A proline in a helix of the target, with an isoleucine beside it and aspartates nearby, gives this site on the Burkholderia acyl carrier protein its character. Against it sits a helical minibinder of 67 residues. All structures and changes in binding described here are predictions, not measurements.

Target: MNQDIKRIVAQILRLSGPDQVADSASLFRELNMSPIDYVALCDALHTKVDHRVNLDNLWPFDHMLLDPQWHTGTEWTDAGWKQVCDLMNWPARDKCGAQNLDEHFSVNYIGRRIAQFG

Starting binder: SLMRFIAMSFDEAVEQLEEDLVRIGYPSDQELEDAVRVLEVFFSDEEELAEGTRRLRRVVDELRRAQ

Backbone model:
């Protein structure tokens, strides 16, 4: 799965091959994935890896910010933060802002996220 | 992350997507369509979306002429 995800990422980002994509590299921060690239990634994952993937559920934290059940506008609710930790597969830890989550969007994250659908 | 678009006006969002297309250099038709889909996530007014699509198309056409 991770190798197939890396091939897709490398193709979208016009990298020379999947070996240019480390498992833990931040796709947003280290590989400069744009919003346009993110949409392309979700479509390619949907078609080639798992049909349940879409742009709303792969990286759901942007939508969670808009829902008062999960985020007050200034901080995560306790329920929202628990959901963040569950999606990230993190033990309990102190809350951080949504912008601090971007560094964790990686091939490893994508693989775990897709496994959560099944 | 799409998060920064949440706080943008329509014009700011289109300008950011124009810059993203310029960084691609020679955007494909699919990349233009994907840019429009980003805009559709955050804006629902049909007249605005039609205008945004025209602006993004114009940038792509200009980039292609430059090649």
């Amino acid at each position: 799965m991770n190798q197939d995800i890396k091939r897709i990422v490398a193709q979208i980002l016009r990298l020379s091959g999947p070996d240019q994509v480390a498992d833990s590299a931040s796709l947003f921060r280290e590989l400069n994935m744009s919003p346009i690239d993110y949409v392309a990634l979700c479509d390619a994952l949907h078609t080639k890896v798992d049909h349940r993937v879409n742009l709303d559920n792969l990286w759901p934290f942007d939508h969670m910010l808009l829902d008062p059940q999960w985020h007050t506008g200034t901080e995560w609710t306790d329920a929202g933060w628990k959901q963040v930790c569950d999606l990230m597969n993190w033990p309990a830890r102190d809350k951080c802002g949504a912008q601090n989550l971007d560094e964790h969007f990686s091939v490893n994250y994508i693989g775990r996220r897709i496994a959560q659908f099944g | 992350s799409l998060m920064r678009f949440i706080a943008m006006s329509f014009d700011e969002a289109v300008e950011q997507l124009e810059e993203d297309l310029v960084r691609i250099g020679y955007p494909s038709d699919q990349e233009l369509e994907d840019a429009v889909r980003v805009l559709e996530v955050f804006f629902s007014d049909e007249e605005e979306l039609a205008e945004g699509t025209r602006r993004l198309r114009r940038v792509v056409d200009e980039l292609r002429r430059a090649q």

The binder's L2, F5 and V38 surround target P35, while helices 2 and 3 cover target I36. Each mutant is made from, and compared with, the best binder so far, the template.

For the S1→P mutant, the predicted interface is about as good as before. The binder's terminal serine rests on target F28, and proline also reaches Y38 and W59. Lost contacts with target A98 and I36 may offset that gain. The template keeps serine.

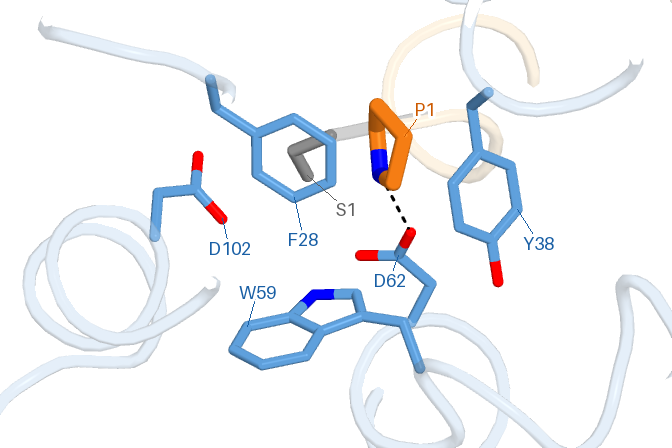
S1→P, with the old side chain gray, the new one orange, and target F28, Y38, W59, D62 and D102 blue. These views use one predicted model apiece and draw its polar contacts as dashes; the text counts only contacts that most of the models share.

Bearing D34→R, the binder is predicted to bind more strongly. The aspartate, on helix 3, lies against target V39 with its charge close to target D43. Arginine keeps the V39 contact, adds A40 and forms a salt bridge with D43, so a repulsion probably becomes an attraction. This mutant becomes the template.

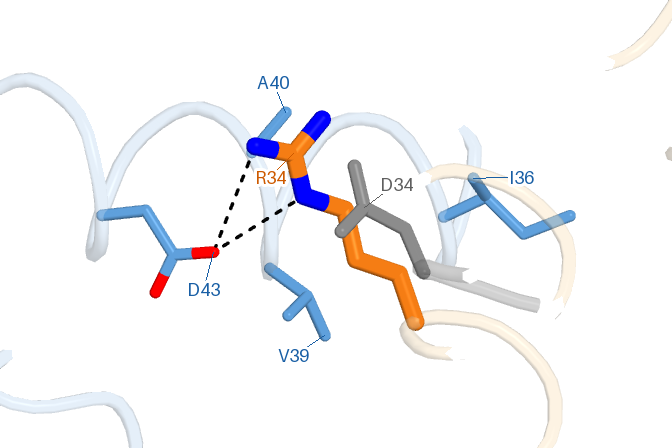
D34→R beside target V39, A40 and D43.

With M3→R/V38→I, the modelled hold on the target tightens. On helix 1, arginine lies along target L65, A98 and Q99 as methionine does, and trades a backbone hydrogen bond to D62 for a salt bridge with D102. On helix 3, isoleucine extends valine's contact with target P35 to I36 and V39. Either could contribute, and both pass into the template.

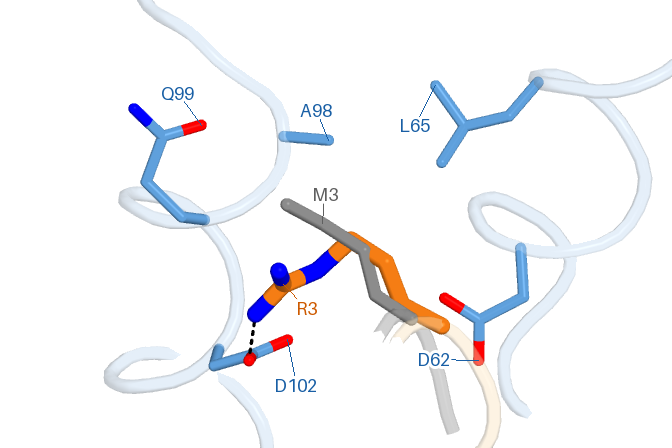
M3→R among target D62, L65, A98, Q99 and D102.

In the A7→G/R34→D mutant, the predicted interaction weakens. Binder position 7 makes no lasting target contact with either residue, though glycine may destabilize helix 1. The more visible cost is at binder position 34, where the bridge to target D43 reverts to a pair of like charges. Neither mutation is kept.

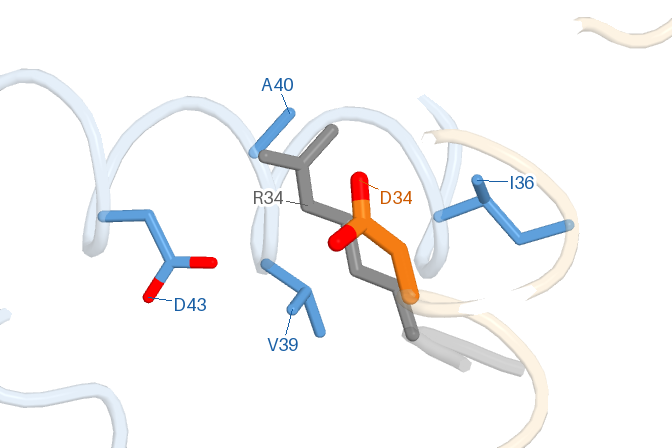
R34→D beside target V39, A40 and D43.

For L2→R, the computed interface is far worse. The leucine, at the start of helix 1, nestles against target P35, Y38 and D62, with its backbone hydrogen-bonded to D62. Arginine only grazes target F28, S34 and P35; the binder shifts, and its R3 leaves target L65, A98 and Q99. A long, charged side chain seems unable to fill leucine's largely nonpolar seat, and leucine stays.

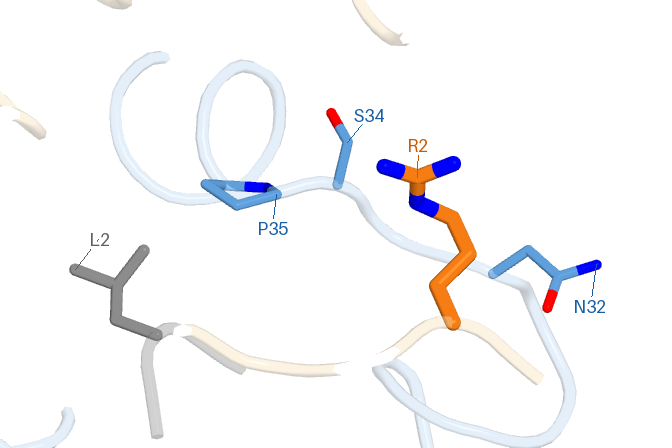
L2→R near target N32, S34 and P35, with the old binder laid onto the new pose.

Carrying L2→W/E31→F, the binder is expected to bind much less strongly. It has no reliable placement, so there are no new contacts to read. Tryptophan may be too bulky for leucine's seat, but the helix 3 glutamate that touches target I36 is also gone, and the effects cannot be separated. The template stands.

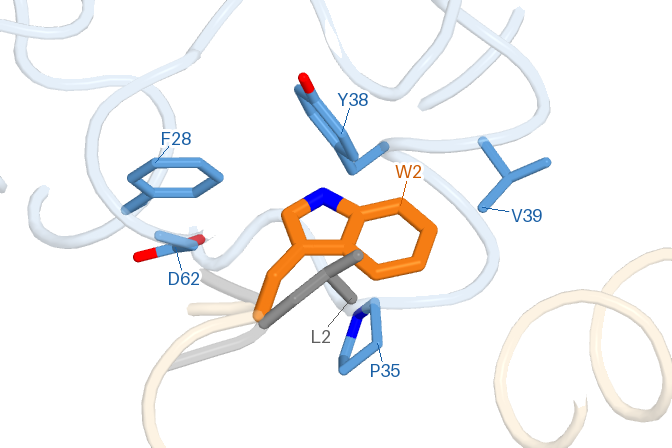
L2→W laid onto the template's pose, with target F28, P35, Y38, V39 and D62.

With S1→P/L17→Y, the predicted hold is far looser, and the docking becomes uncertain. In the template, S1 touches target F28 and hydrogen-bonds to D62, while binder L17, on helix 2, has no persistent target contact. Since the starting binder tolerates the proline, suspicion falls on tyrosine disturbing the helical bundle, though the contacts cannot show this. Both are dropped.

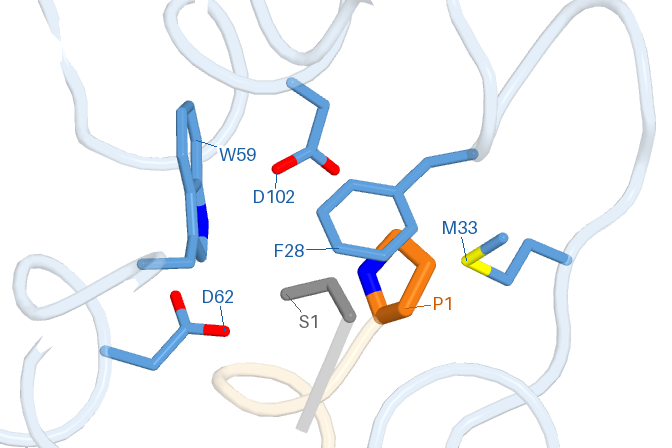
S1→P with target F28, M33, W59, D62 and D102.

In the R3→D mutant, the modelled interaction is weakened. Aspartate makes a backbone hydrogen bond to target D62 but gives up arginine's packing on L65, A98 and Q99 and its bridge to D102. It also brings negative charge close to both target aspartates, which presumably repel it. Arginine stays.

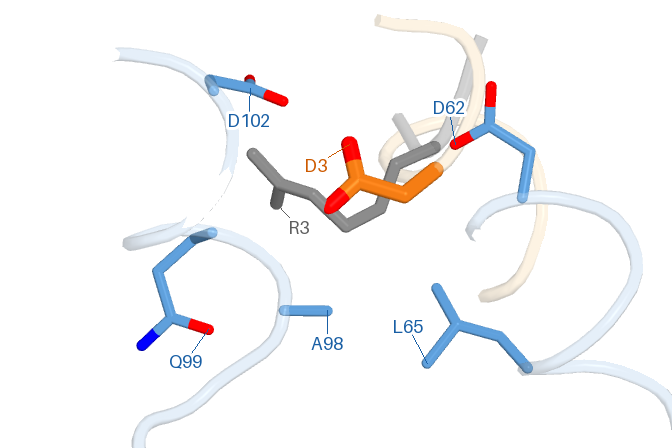
R3→D among target D62, L65, A98, Q99 and D102.

For R3→I, the predicted interface is worse. Isoleucine still covers target L65, A98 and Q99, and its backbone bonds to D62, but it cannot pair with D102. Packing alone apparently does not replace the positive charge, and the template is unchanged.

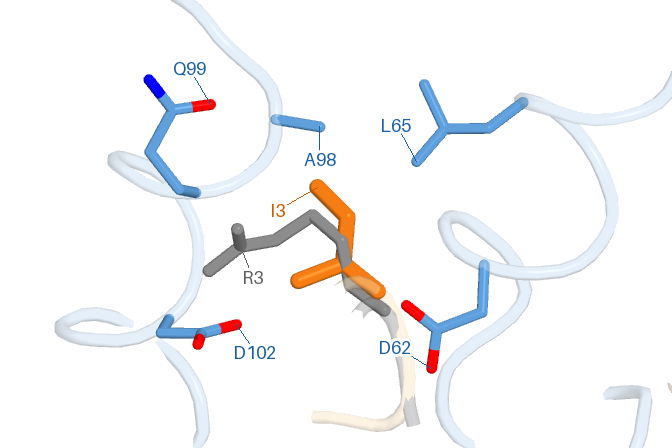
R3→I among target D62, L65, A98, Q99 and D102.

Bearing R3→Y/R37→E, the binder is computed to bind far less strongly. Tyrosine retains target A98 and Q99 but loses L65 and the D102 bridge. On helix 3, glutamate replaces a bridge to target D43 with a like charge. Losing ion pairs in both places plausibly explains the size of the drop, and neither mutation survives.

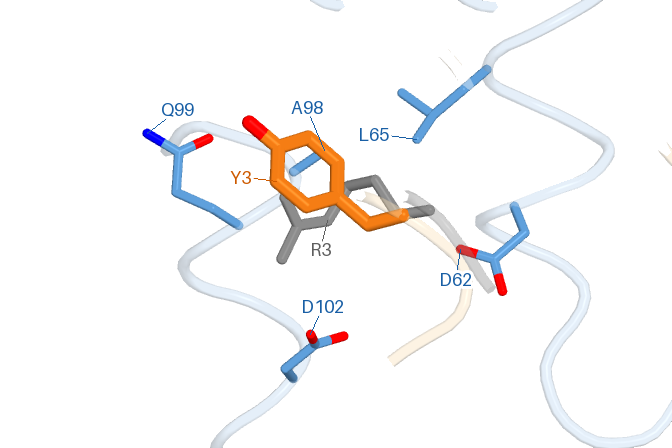
R3→Y among target D62, L65, A98, Q99 and D102.

With E31→D/R34→Y, the predicted hold is about the same. Binder position 31 exchanges its contact with target I36 for a salt bridge to target R14. Tyrosine keeps arginine's packing on target V39 and A40 and meets D43 with a hydrogen bond in place of the bridge. The exchanges may balance, and the template remains.

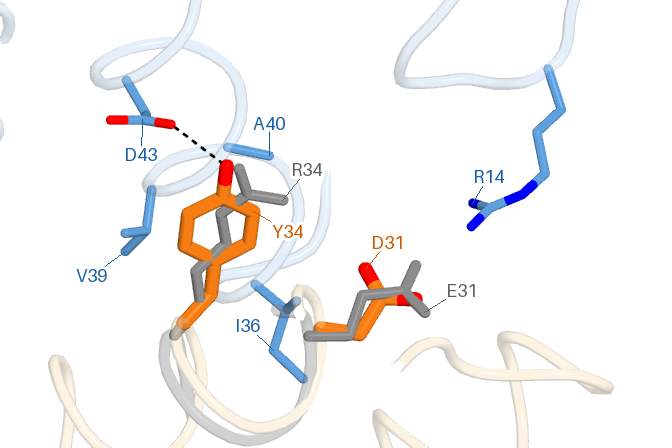
E31→D/R34→Y with target R14, I36, V39, A40 and D43.

In the L2→Q/A35→F mutant, the computed interaction is greatly weakened, with no dependable model of the complex. Glutamine would put a polar amide where leucine meets target P35 and Y38, and phenylalanine could crowd the spot where the small helix 3 alanine meets target I36. Either might be responsible, and both are discarded.

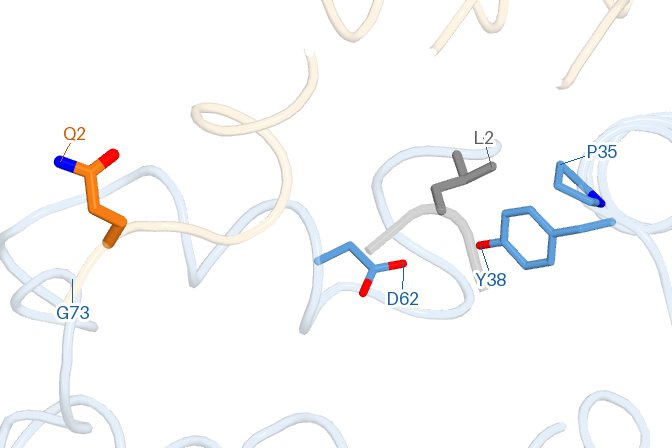
L2→Q laid onto the template's pose, with target P35, Y38, D62 and G73.

For L2→V/I38→T, the modelled interface is much worse, and the binder's position is unresolved. Valine may be too short for leucine's seat, while threonine would offer a smaller, more polar surface to target P35, I36 and V39. The template keeps its leucine and isoleucine.

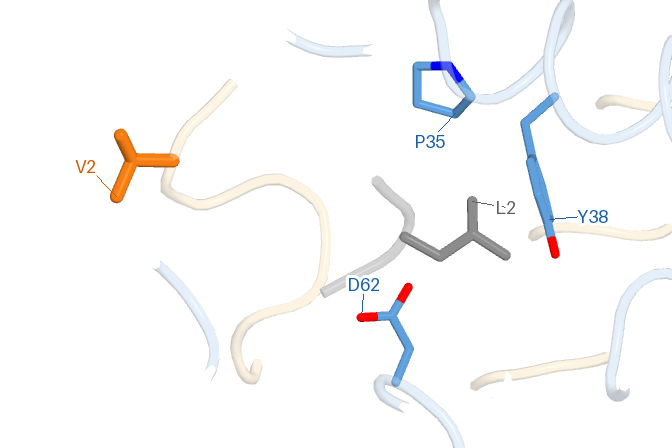
L2→V laid onto the template's pose, with target P35, Y38 and D62.

Carrying F5→A/I38→V, the binder has roughly unchanged predicted strength. Alanine on helix 1 gives up the ring's contact with target P35, and valine touches P35 but no longer I36 or V39. The contacts do not readily explain this tolerance, although new ones, from binder S1 to target D102 and binder F42 to target D62, may compensate. The template stays as it is.

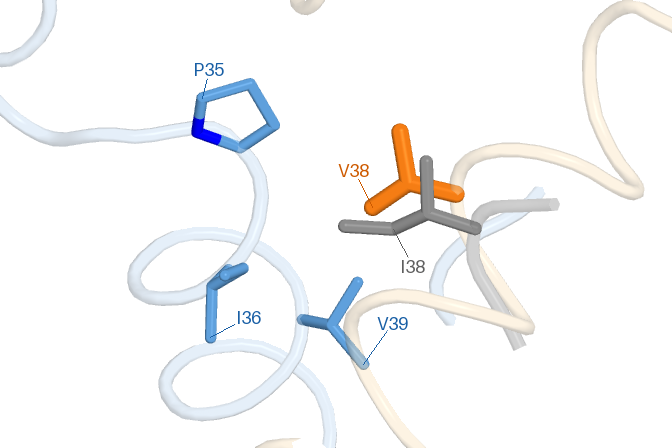
I38→V beside target P35, I36 and V39.

With R3→A/R34→F, the expected hold is looser. Alanine offers only a backbone hydrogen bond to target D62. Phenylalanine lies on target V39, A40 and D43 but has no polar group for the carboxylate. Both arginine bridges are gone, a likely cause, and the pair is not kept.

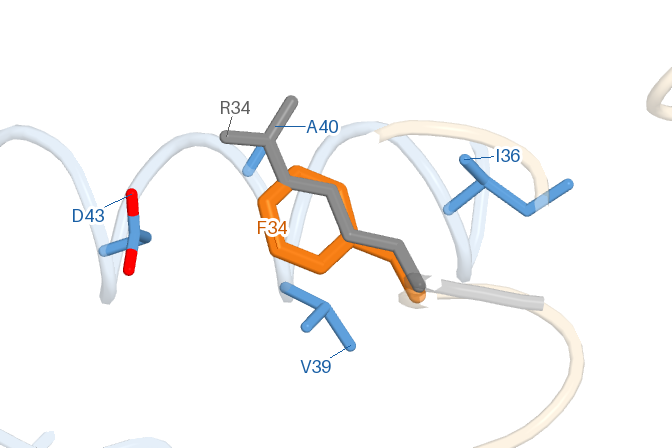
R34→F beside target I36, V39, A40 and D43.

In the R3→P/R34→Y mutant, the predicted interaction weakens sharply. Proline touches target D62 and L65 but loses A98, Q99 and the D102 bridge. Tyrosine again hydrogen-bonds to target D43, as in the tolerated E31→D/R34→Y. That points to proline, which also lacks the backbone NH that other residues here probably donate to D62. Both arginines remain.

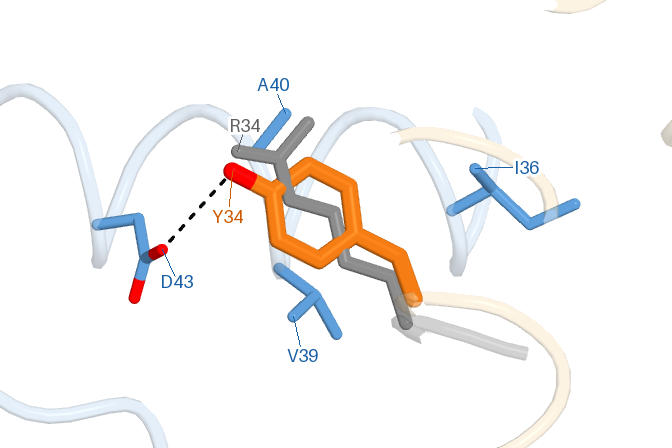
R34→Y beside target I36, V39, A40 and D43.

For D20→E/I24→R, the predicted interface is better. On helix 2, the aspartate only brushes target P35 and I36, whereas the longer glutamate lies against S34 and I36, hydrogen-bonding to S34 and to the I36 backbone. Arginine preserves isoleucine's contact with target I36 and adds a hydrogen bond to S34 and a salt bridge with D37. The gain probably comes from this polar network, with no way to divide the credit, and both mutations are kept.

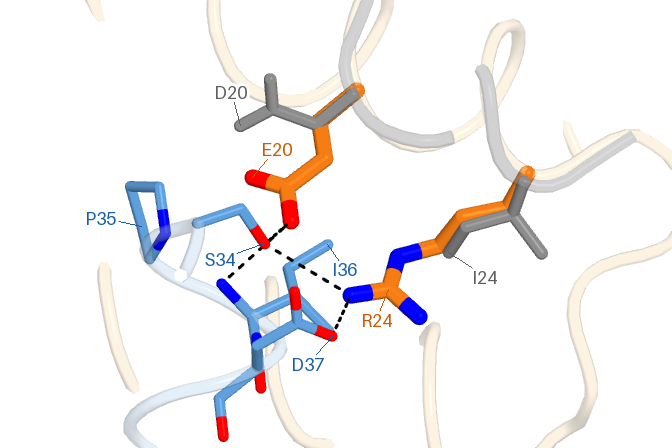
D20→E/I24→R with target S34, P35, I36 and D37.

This mutant is the best design overall. It carries M3→R/D20→E/I24→R/D34→R/V38→I, has a confidently modelled interface, and is predicted to bind far better than the starting binder.

Final binder: SLRRFIAMSFDEAVEQLEEELVRRGYPSDQELERAVRILEVFFSDEEELAEGTRRLRRVVDELRRAQ

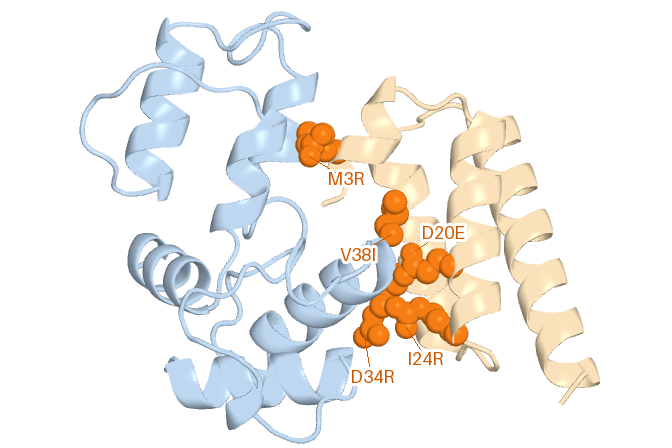
The final complex, with the target pale blue, the binder pale orange and the side chains that differ from the start as orange spheres.

The predictions favor a binder that wraps target P35 and I36 in nonpolar side chains and answers the surrounding aspartates with positive charge. On helix 1, they favor leucine at position 2, since every mutant lacking it fares far worse, although only arginine is tried there alone. Position 3 does best with arginine, which both packs and reaches target D102. On helix 2, the favored pair is E20 and R24, which together engage target S34, I36 and D37. On helix 3, arginines at 34 and 37 suit target D43, and tyrosine at 34 is tolerated alongside D31. Position 38 accepts isoleucine or valine, and the ring at position 5 appears dispensable, at least alongside V38.

The predictions argue against acidic residues facing target D43, D62 or D102, and against proline at binder position 3. More tentatively, because these appear only in double mutants, they also disfavor aromatic residues at binder positions 17, 31 and 35 and a polar one at 38.